Researcher: The target is a trimeric LpxA-like family protein from Vibrionaceae.

Target sequence: MKSLAIVGAGGHGGVVADIASQSGFKLIDFYDDSKSIGTMVGTWIVKGCVKDLLQQQDNYAGIFVAIGHNEMRSILNEKIDPEKQITLIHPQAVVSTFANIGSGTVVMPGAIINAFAKIENGVIINSAAVIEHDCQVGNYAHVSPGAILAGNVTVGEYSWLGANCSIRQEISVGANAVVGMGAVVVENVKQATTVVGIPAKELSE

Starting nanobody: QLQLVESGGGLVQAGGSMRLSCAASRNIIDFIVGWHRQAPGKQRELVAKINFRTTYYADSVKGRFTISRDNTKNTVYLQMNSLKVEDTAVYYCAAFDLETSELYWGQGTQVTVSS

Predicted complex (target, then binder):
């Protein structure tokens, strides 16, 4: 019997559990610091806080950190046995056999990951996101629902690409950058900057 | 809606220190928060920002200013050391909602550095 522990009993956690149940995990337990033991997430139950899980990792075939905030997800994953960190791919995602996907990553329903894309660790490829050929998506980035990366786009670690944003081909998005919801990026985005709008421009102005 | 209230500004001598605070009306853990400033006759510029634990500083303040946050108090701080006359400005707290792409501003607090 494949068993999975999920850290984070919020909405994202519920979506991750739904995916995992379609991937052969028959026992799914939640762990969350803000929820009482016995709190229900769909048909699944919160079993304890994160510290409880960290002392029981051997009880699970896999452990998944379902936290939307990129840095928090990274910090929690650093405490998880690397051999337990799994990647979950929804059956309705379309992933090229020539793509490479790291550990601790989730690929949501309707997402497309095309040939020669490289997706690193702890990444969220959210619902209906499109990662075209030869893209690189760094550790703990979040590609929000409906975001579209054209060919040869590079996204630095910890970056947030907002829902329905579009990134032109061959663009580099630096580490810790933020692309706002619906933005259209036609120029490189410097690390640690936030861009919004059509065409996307830095918020500082 | 989110309200941001700055405090801690005032008059300080060059070489001195000052700490600004920005109190948020609700939880801001999922926000990118930061400080901007606008000197007389200048455009508003980013001074520092923090996303959880990752920080960014403008080159003009690097090594002198430190941004931090206390999520239990919904508060963001700017510790300003080794102040220079050119640091004189109105300092604004800002918060950017990652989910909605909404940007919120405080009313500003005056910092005046005298020689």
């Amino acid at each position: 019997m494949k068993s999975l522990a999920i850290v984070g009993a919020g909405g994202h956690g519920g979506v991750v559990a739904d995916i995992a149940s379609q991937s052969g995990f028959k026992l799914i337990d939640f762990y969350d610091d803000s929820k009482s033991i016995g709190t229900m997430v769909g048909t699944w139950i919160v079993k304890g806080c994160v510290k409880d899980l960290l002392q029981q990792q051997d009880n699970y075939a896999g452990i998944f950190v379902a936290i939307g905030h990129n840095e928090m997800r990274s910090i929690l994953n650093e405490k998880i046995d690397p051999e337990k960190q799994i990647t979950l791919i929804h059956p309705q995602a379309v992933v090229s056999t020539f793509a490479n996907i790291g550990s601790g990553t989730v690929v949501m329903p309707g997402a497309i990951i095309n040939a020669f894309a490289k997706i690193e660790n702890g990444v969220i490829i959210n619902s209906a996101a499109v990662i075209e050929h030869d893209c690189q998506v760094g550790n703990y980035a979040h590609v929000s629902p409906g975001a579209i990366l054209a060919g040869n786009v590079t996204v630095g670690e910890y970056s947030w690409l907002g829902a329905n944003c579009s990134i032109r081909q061959e663009i580099s998005v630096g580490a810790n950058a933020v692309v706002g919801m619906g933005a259209v990026v036609v120029e490189n985005v410097k690390q640690a900057t936030t861009v919004v709008g059509i065409p996307a421009k830095e918020l500082s102005e | 809606q989110l309200q941001l209230v700055e405090s801690g500004g005032g008059l300080v001598q060059a070489g001195g220190s000052m700490r600004l605070s920005c109190a948020a009306s609700r939880n801001i853990i999922d926000f990118i928060v930061g400080w901007h400033r606008q000197a007389p006759g200048k455009q508003r510029e980013l001074v520092a920002k923090i996303n959880f634990r990752t920080t960014y500083y403008a080159d003009s303040v690097k090594g002198r200013f430190t941004i931090s946050r206390d999520n239990t108090k919904n508060t963001v701080y700017l510790q300003m050391n080794s102040l220079k006359v050119e640091d004189t400005a109105v300092y604004y707290c800002a918060a950017f909602d990652l989910e909605t792409s909404e940007l919120y501003w405080g009313q500003g607090t005056q910092v005046t550095v005298s020689s």

Modeller: All structures and binding outcomes here are computed predictions, not measurements.

Researcher: With each chain numbered sequentially, the first mutant is N51R+L98I. Binder N51, in CDR2, hydrogen-bonds to target H69. Binder L98, in CDR3, lies against target W160 and V178, with a backbone hydrogen bond to W160. Is the mutant predicted to attach better?

Modeller: No, about as before, so the start remains the working design. R51 bonds to the target backbone at Y158 and N176, while I98 keeps its packing but loses the hydrogen bond. Binder R53 also lets go of target E71 and I75, so gains and losses may cancel.

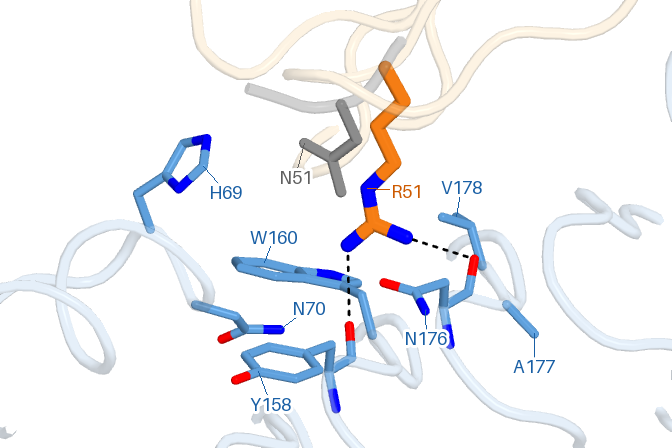
Binder N51R near target H69, Y158 and N176, with the old side chain gray, the new one orange and target residues blue. In every panel, a dashed line is a polar contact in that particular model; only those that persist from model to model count as bonds in the text.

Researcher: In D30P+R53P, binder D30 in CDR1 starts out grazing target H69, while R53 in CDR2 touches target I75 and bonds through its backbone to E71. Is predicted binding diminished?

Modeller: Yes, diminished. Neither proline holds a steady contact, binder I29 leaves target M72, and binder F52 leaves target H69. Proline restricts the backbone and lacks an amide hydrogen, so either change could distort its loop.

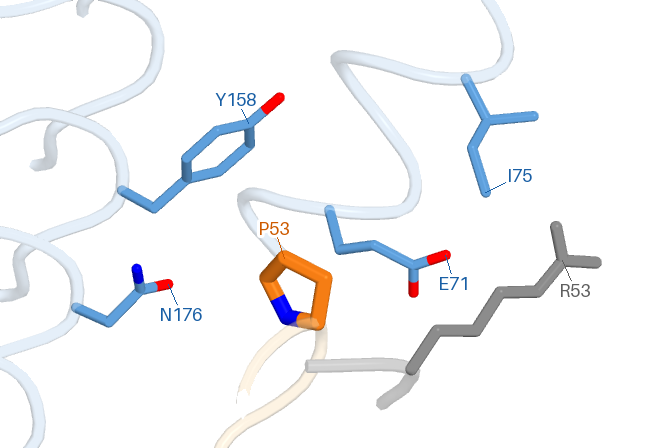
Binder R53P with target E71 and I75.

Researcher: Binder F52, in CDR2, nestles among target H69, E71, M72 and I75. Binder S101, in CDR3, bonds to the backbone of target M181. Is F52D+S101F expected to enhance or reduce affinity?

Modeller: It is expected to reduce it greatly. No reliable binding pose emerges, so the new contacts are unknown. Trading a well-packed ring for a short acid, or a small hydrogen-bonding residue for a bulky ring, could each be costly.

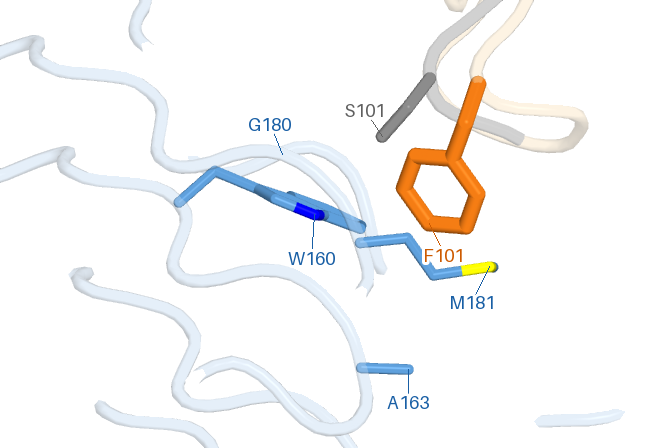
Binder S101F laid onto the earlier design's pose, near target W160, G180 and M181.

Researcher: N51L replaces the binder asparagine that bonds to target H69. Does the modelled binder attach better?

Modeller: No, it is predicted to attach less well. L51 only brushes target V178. Leucine's side chain cannot hydrogen-bond, and it seems to find little packing in return.

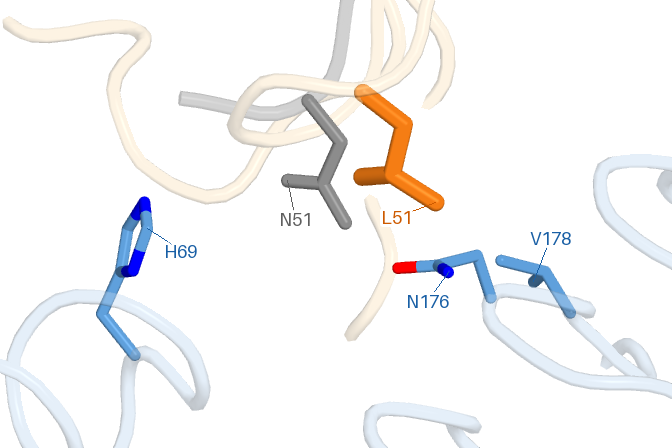
Binder N51L with target H69, N176 and V178.

Researcher: Y56F+L98F alters binder Y56, a CDR2 residue with no lasting target contact, and L98, which meets target W160 and V178. Is computed binding diminished?

Modeller: Yes, severely, and the binder cannot be placed with confidence. A ring at 98 may be too bulky beside target W160, although losing the hydroxyl at binder 56 could also matter.

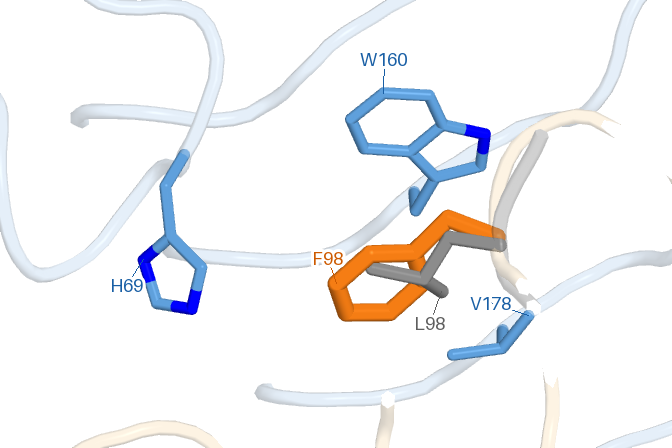
Binder L98F with target H69, W160 and V178.

Researcher: Binder F96, in CDR3, rests against target V178, T194, V196 and L203, and binder R53 contacts target E71 and I75. Is R53K+F96Y expected to be affinity-enhancing or affinity-reducing?

Modeller: It is expected to be reducing. K53 preserves the arginine's contacts, but Y96 keeps only target T194 and L203. The added hydroxyl probably suits this largely nonpolar patch poorly, though F96Y is not isolated here.

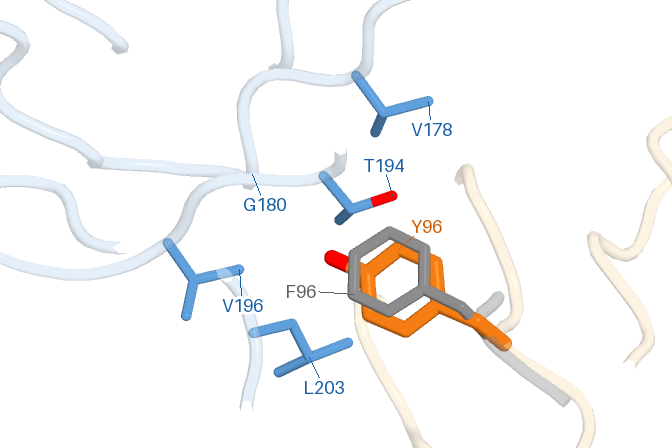
Binder F96Y with target V178, T194, V196 and L203.

Researcher: R53M+F96Y puts the same tyrosine at that patch, with methionine replacing the binder arginine beside target E71 and I75. Is attachment predicted to improve?

Modeller: No, it is predicted to be far poorer, with no dependable pose. Only binder position 53 differs from the previous mutant, so alongside Y96, lysine fares better than methionine. A positive charge near target E71 may help.

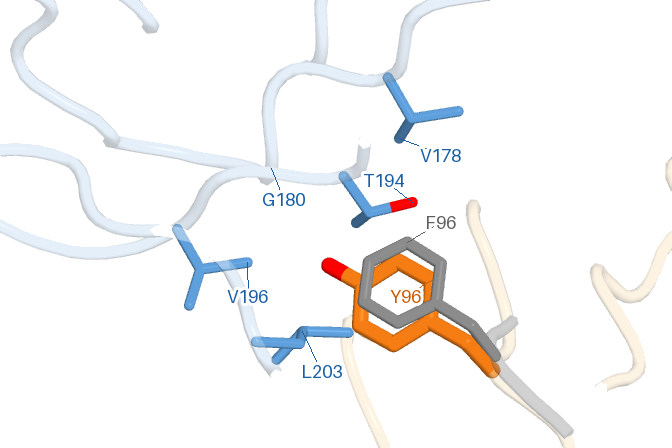
Binder F96Y, from R53M+F96Y, with target V178, T194, V196 and L203.

Researcher: S101G removes the binder serine that bonds to the backbone of target M181. Is predicted binding diminished?

Modeller: Yes, greatly, and the pose is uncertain. This single change shows that the serine matters in the predictions. Glycine has no hydroxyl for that bond and may also loosen CDR3.

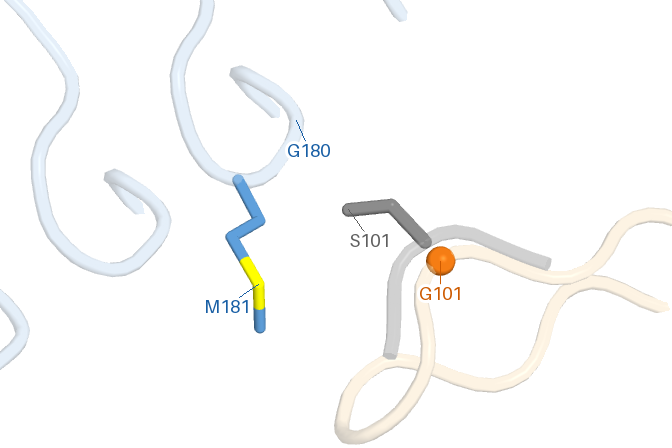
Binder S101G with target G180 and M181.

Researcher: Y56V+L98I replaces binder Y56, which has no steady partner, and L98, which sits against target W160 and V178. Should we expect affinity to rise or fall?

Modeller: It is expected to rise, and this becomes the working design. V56 lightly touches target A192, while I98 keeps both neighbours without the backbone bond. These contacts don't readily explain the gain. L98I also appears in the neutral pairing with N51R, and neither change can be credited alone.

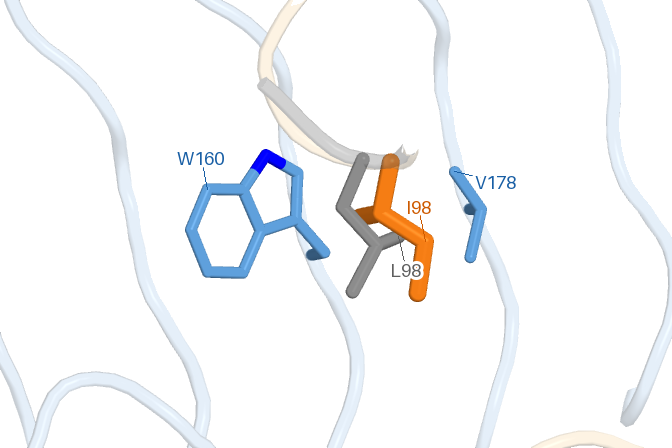
Binder L98I with target W160 and V178.

Researcher: D30G+S101L changes binder D30, at the fringe of target H69, and binder S101, with its bond to the target M181 backbone. Is the mutant predicted to attach better than the new working design?

Modeller: No, far less well. G30 still grazes target H69, and L101 rests against target G180 without the M181 bond. Binder T54 gains a hydrogen bond to target N176, but binder I32 loses target V178 and binder F96 loses target V196. Losing the serine is the likelier cause, given S101G, although D30G may contribute.

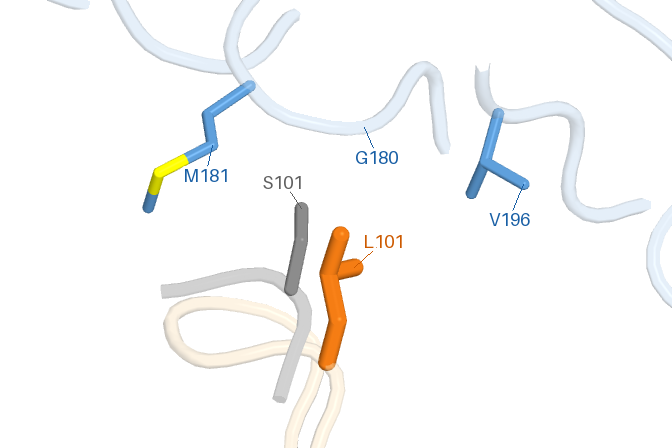
Binder S101L with target G180, M181 and V196.

Researcher: In the working design, binder N51 only skims target V178. With N51R alone, is modelled binding diminished?

Modeller: Yes, diminished. R51 bonds to the target backbone at Y158, N176 and A177 and leans on V178, but binder F52 loses target I75. Accommodating the long arginine may shift CDR2, offsetting the new hydrogen bonds.

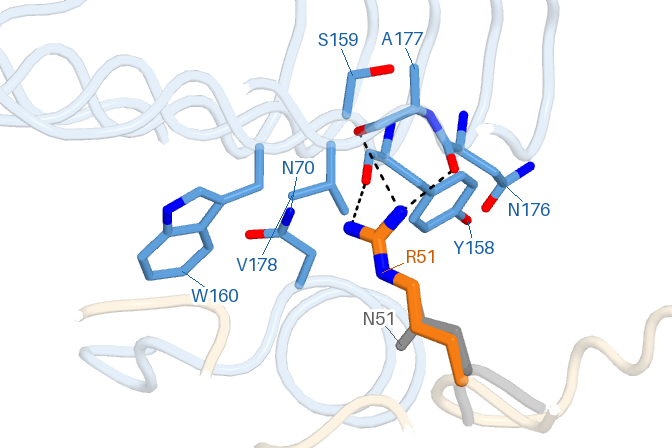
Binder N51R with target Y158, N176, A177 and V178.

Researcher: D30Y+T54V replaces two binder residues with only glancing contacts: D30 beside target H69, and T54, in CDR2, beside target N176. Is this expected to enhance or reduce affinity?

Modeller: It is expected to enhance it, and both changes join the working design. Y30 lies against target G68, H69 and W160 and bonds to the H69 backbone, while V54 meets target N176 and A192. Binder I29 now reaches target H69, and binder N51 and R53 bond to the target N176 backbone and Y158 respectively, though binder F52 gives up target E71 and I75. The large ring and the nonpolar valine both seem to fill underused space, but their contributions cannot be separated.

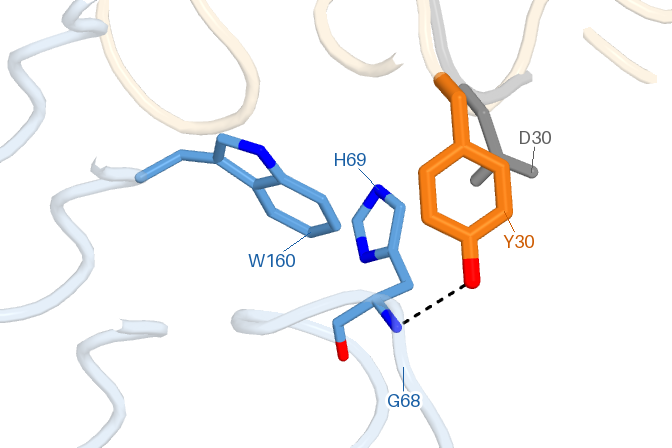
Binder D30Y with target G68, H69 and W160.

Researcher: Binder I29, in CDR1, now touches target H69 and M72. After I29M, is the binder predicted to attach better?

Modeller: No, about as before, so the working design keeps I29. M29 touches the same two target residues, suggesting that either hydrophobic side chain can cover this spot.

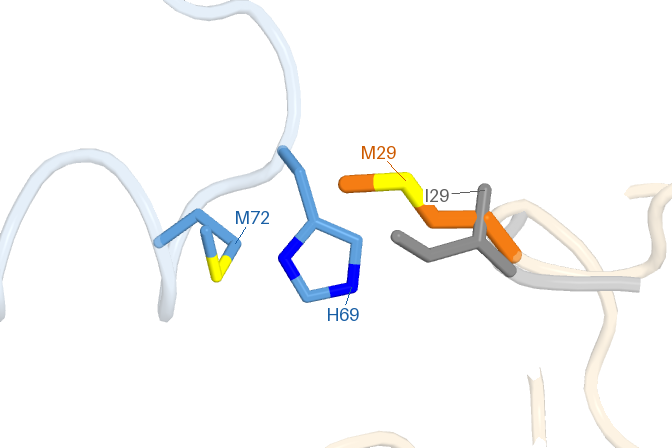
Binder I29M with target H69 and M72.

Researcher: I32V shortens a binder CDR1 side chain that presses against target V178. Is computed binding diminished?

Modeller: No, it is predicted to be enhanced, and V32 enters the working design. The valine only brushes target V178 and T194, but binder F52 regains target E71 and I75. Binder N51 loses its bond to target N176, and binder R53 leaves target Y158. The smaller side chain may let the binder settle so that F52 packs more fully.

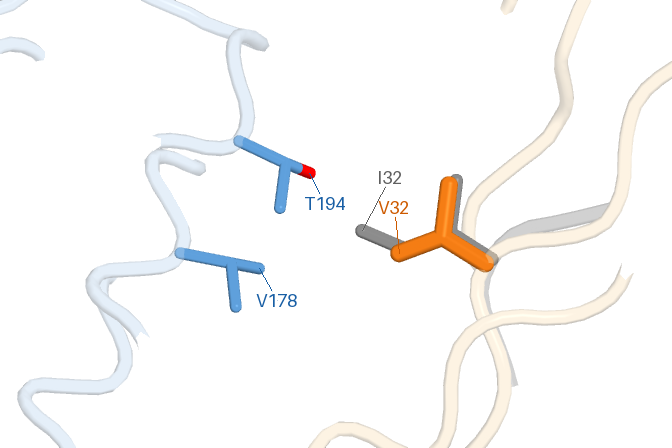
Binder I32V with target V178 and T194.

Researcher: In CDR3, binder E99 lies against target W160, and binder T100 just reaches target M181. Is E99W+T100L expected to raise or lower affinity?

Modeller: It is expected to lower it, so the working design stands. W99 contacts target H142 as well as W160, and L100 still only grazes target M181. Binder N51 gains bonds to the target backbone at N176 and A192 and touches A192, but binder F52 again loses target E71 and I75. The extra bulk may tilt the binder away from that patch, and either change could be responsible.

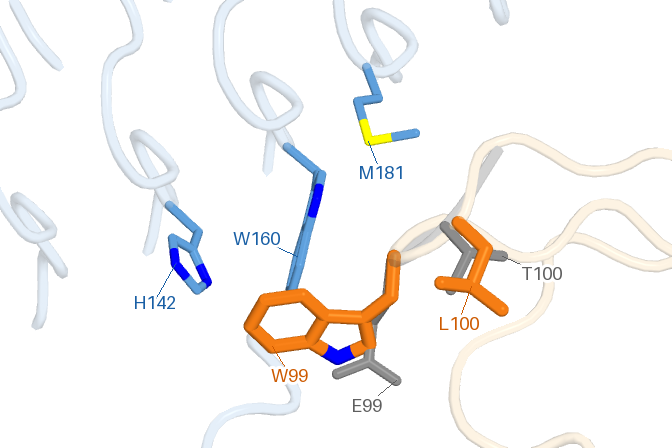
Binder E99W+T100L with target H142, W160 and M181.

Researcher: Which design comes out best overall?

Modeller: The one carrying D30Y+I32V+T54V+Y56V+L98I. It is predicted to bind far better than the start, with a confidently modelled interface.

Final sequence: QLQLVESGGGLVQAGGSMRLSCAASRNIIYFVVGWHRQAPGKQRELVAKINFRVTVYADSVKGRFTISRDNTKNTVYLQMNSLKVEDTAVYYCAAFDIETSELYWGQGTQVTVSS

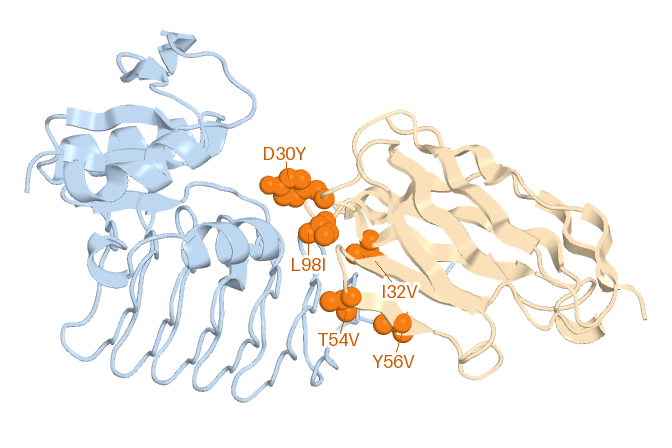
The whole final complex, with the target pale blue, the binder pale orange and the side chains that differ from the start as orange spheres.

Researcher: What does this target want from a binder?

Modeller: The predictions favor three aromatic anchors on the binder: Y30 against target G68, H69 and W160, F52 among target H69, E71, M72 and I75, and F96 on target V178, T194, V196 and L203. They also favor a small hydrogen-bonding serine at binder 101, facing the target M181 backbone.

Around these, moderate nonpolar side chains suit the binder: isoleucine or methionine at 29, valine at 32 and, as parts of paired changes, valines at 54 and 56 and isoleucine at 98. In the final model, I98 also has the backbone bond to target W160. Binder K49 bonds to the target A192 backbone, and binder E99, L103 and W105 rest against target W160, L203 and E205 respectively, though none of these four is changed alone.

The predictions argue against replacing binder S101, and show no benefit from leucine or arginine at binder 51. With less certainty, since they come in pairs, they disfavor prolines at 30 and 53, aspartate at 52, methionine at 53, tyrosine at 96 and added bulk at 98 to 100. Extra hydrogen bonds alone do not ensure better predicted binding, so judge each new contact together with the packing it displaces elsewhere.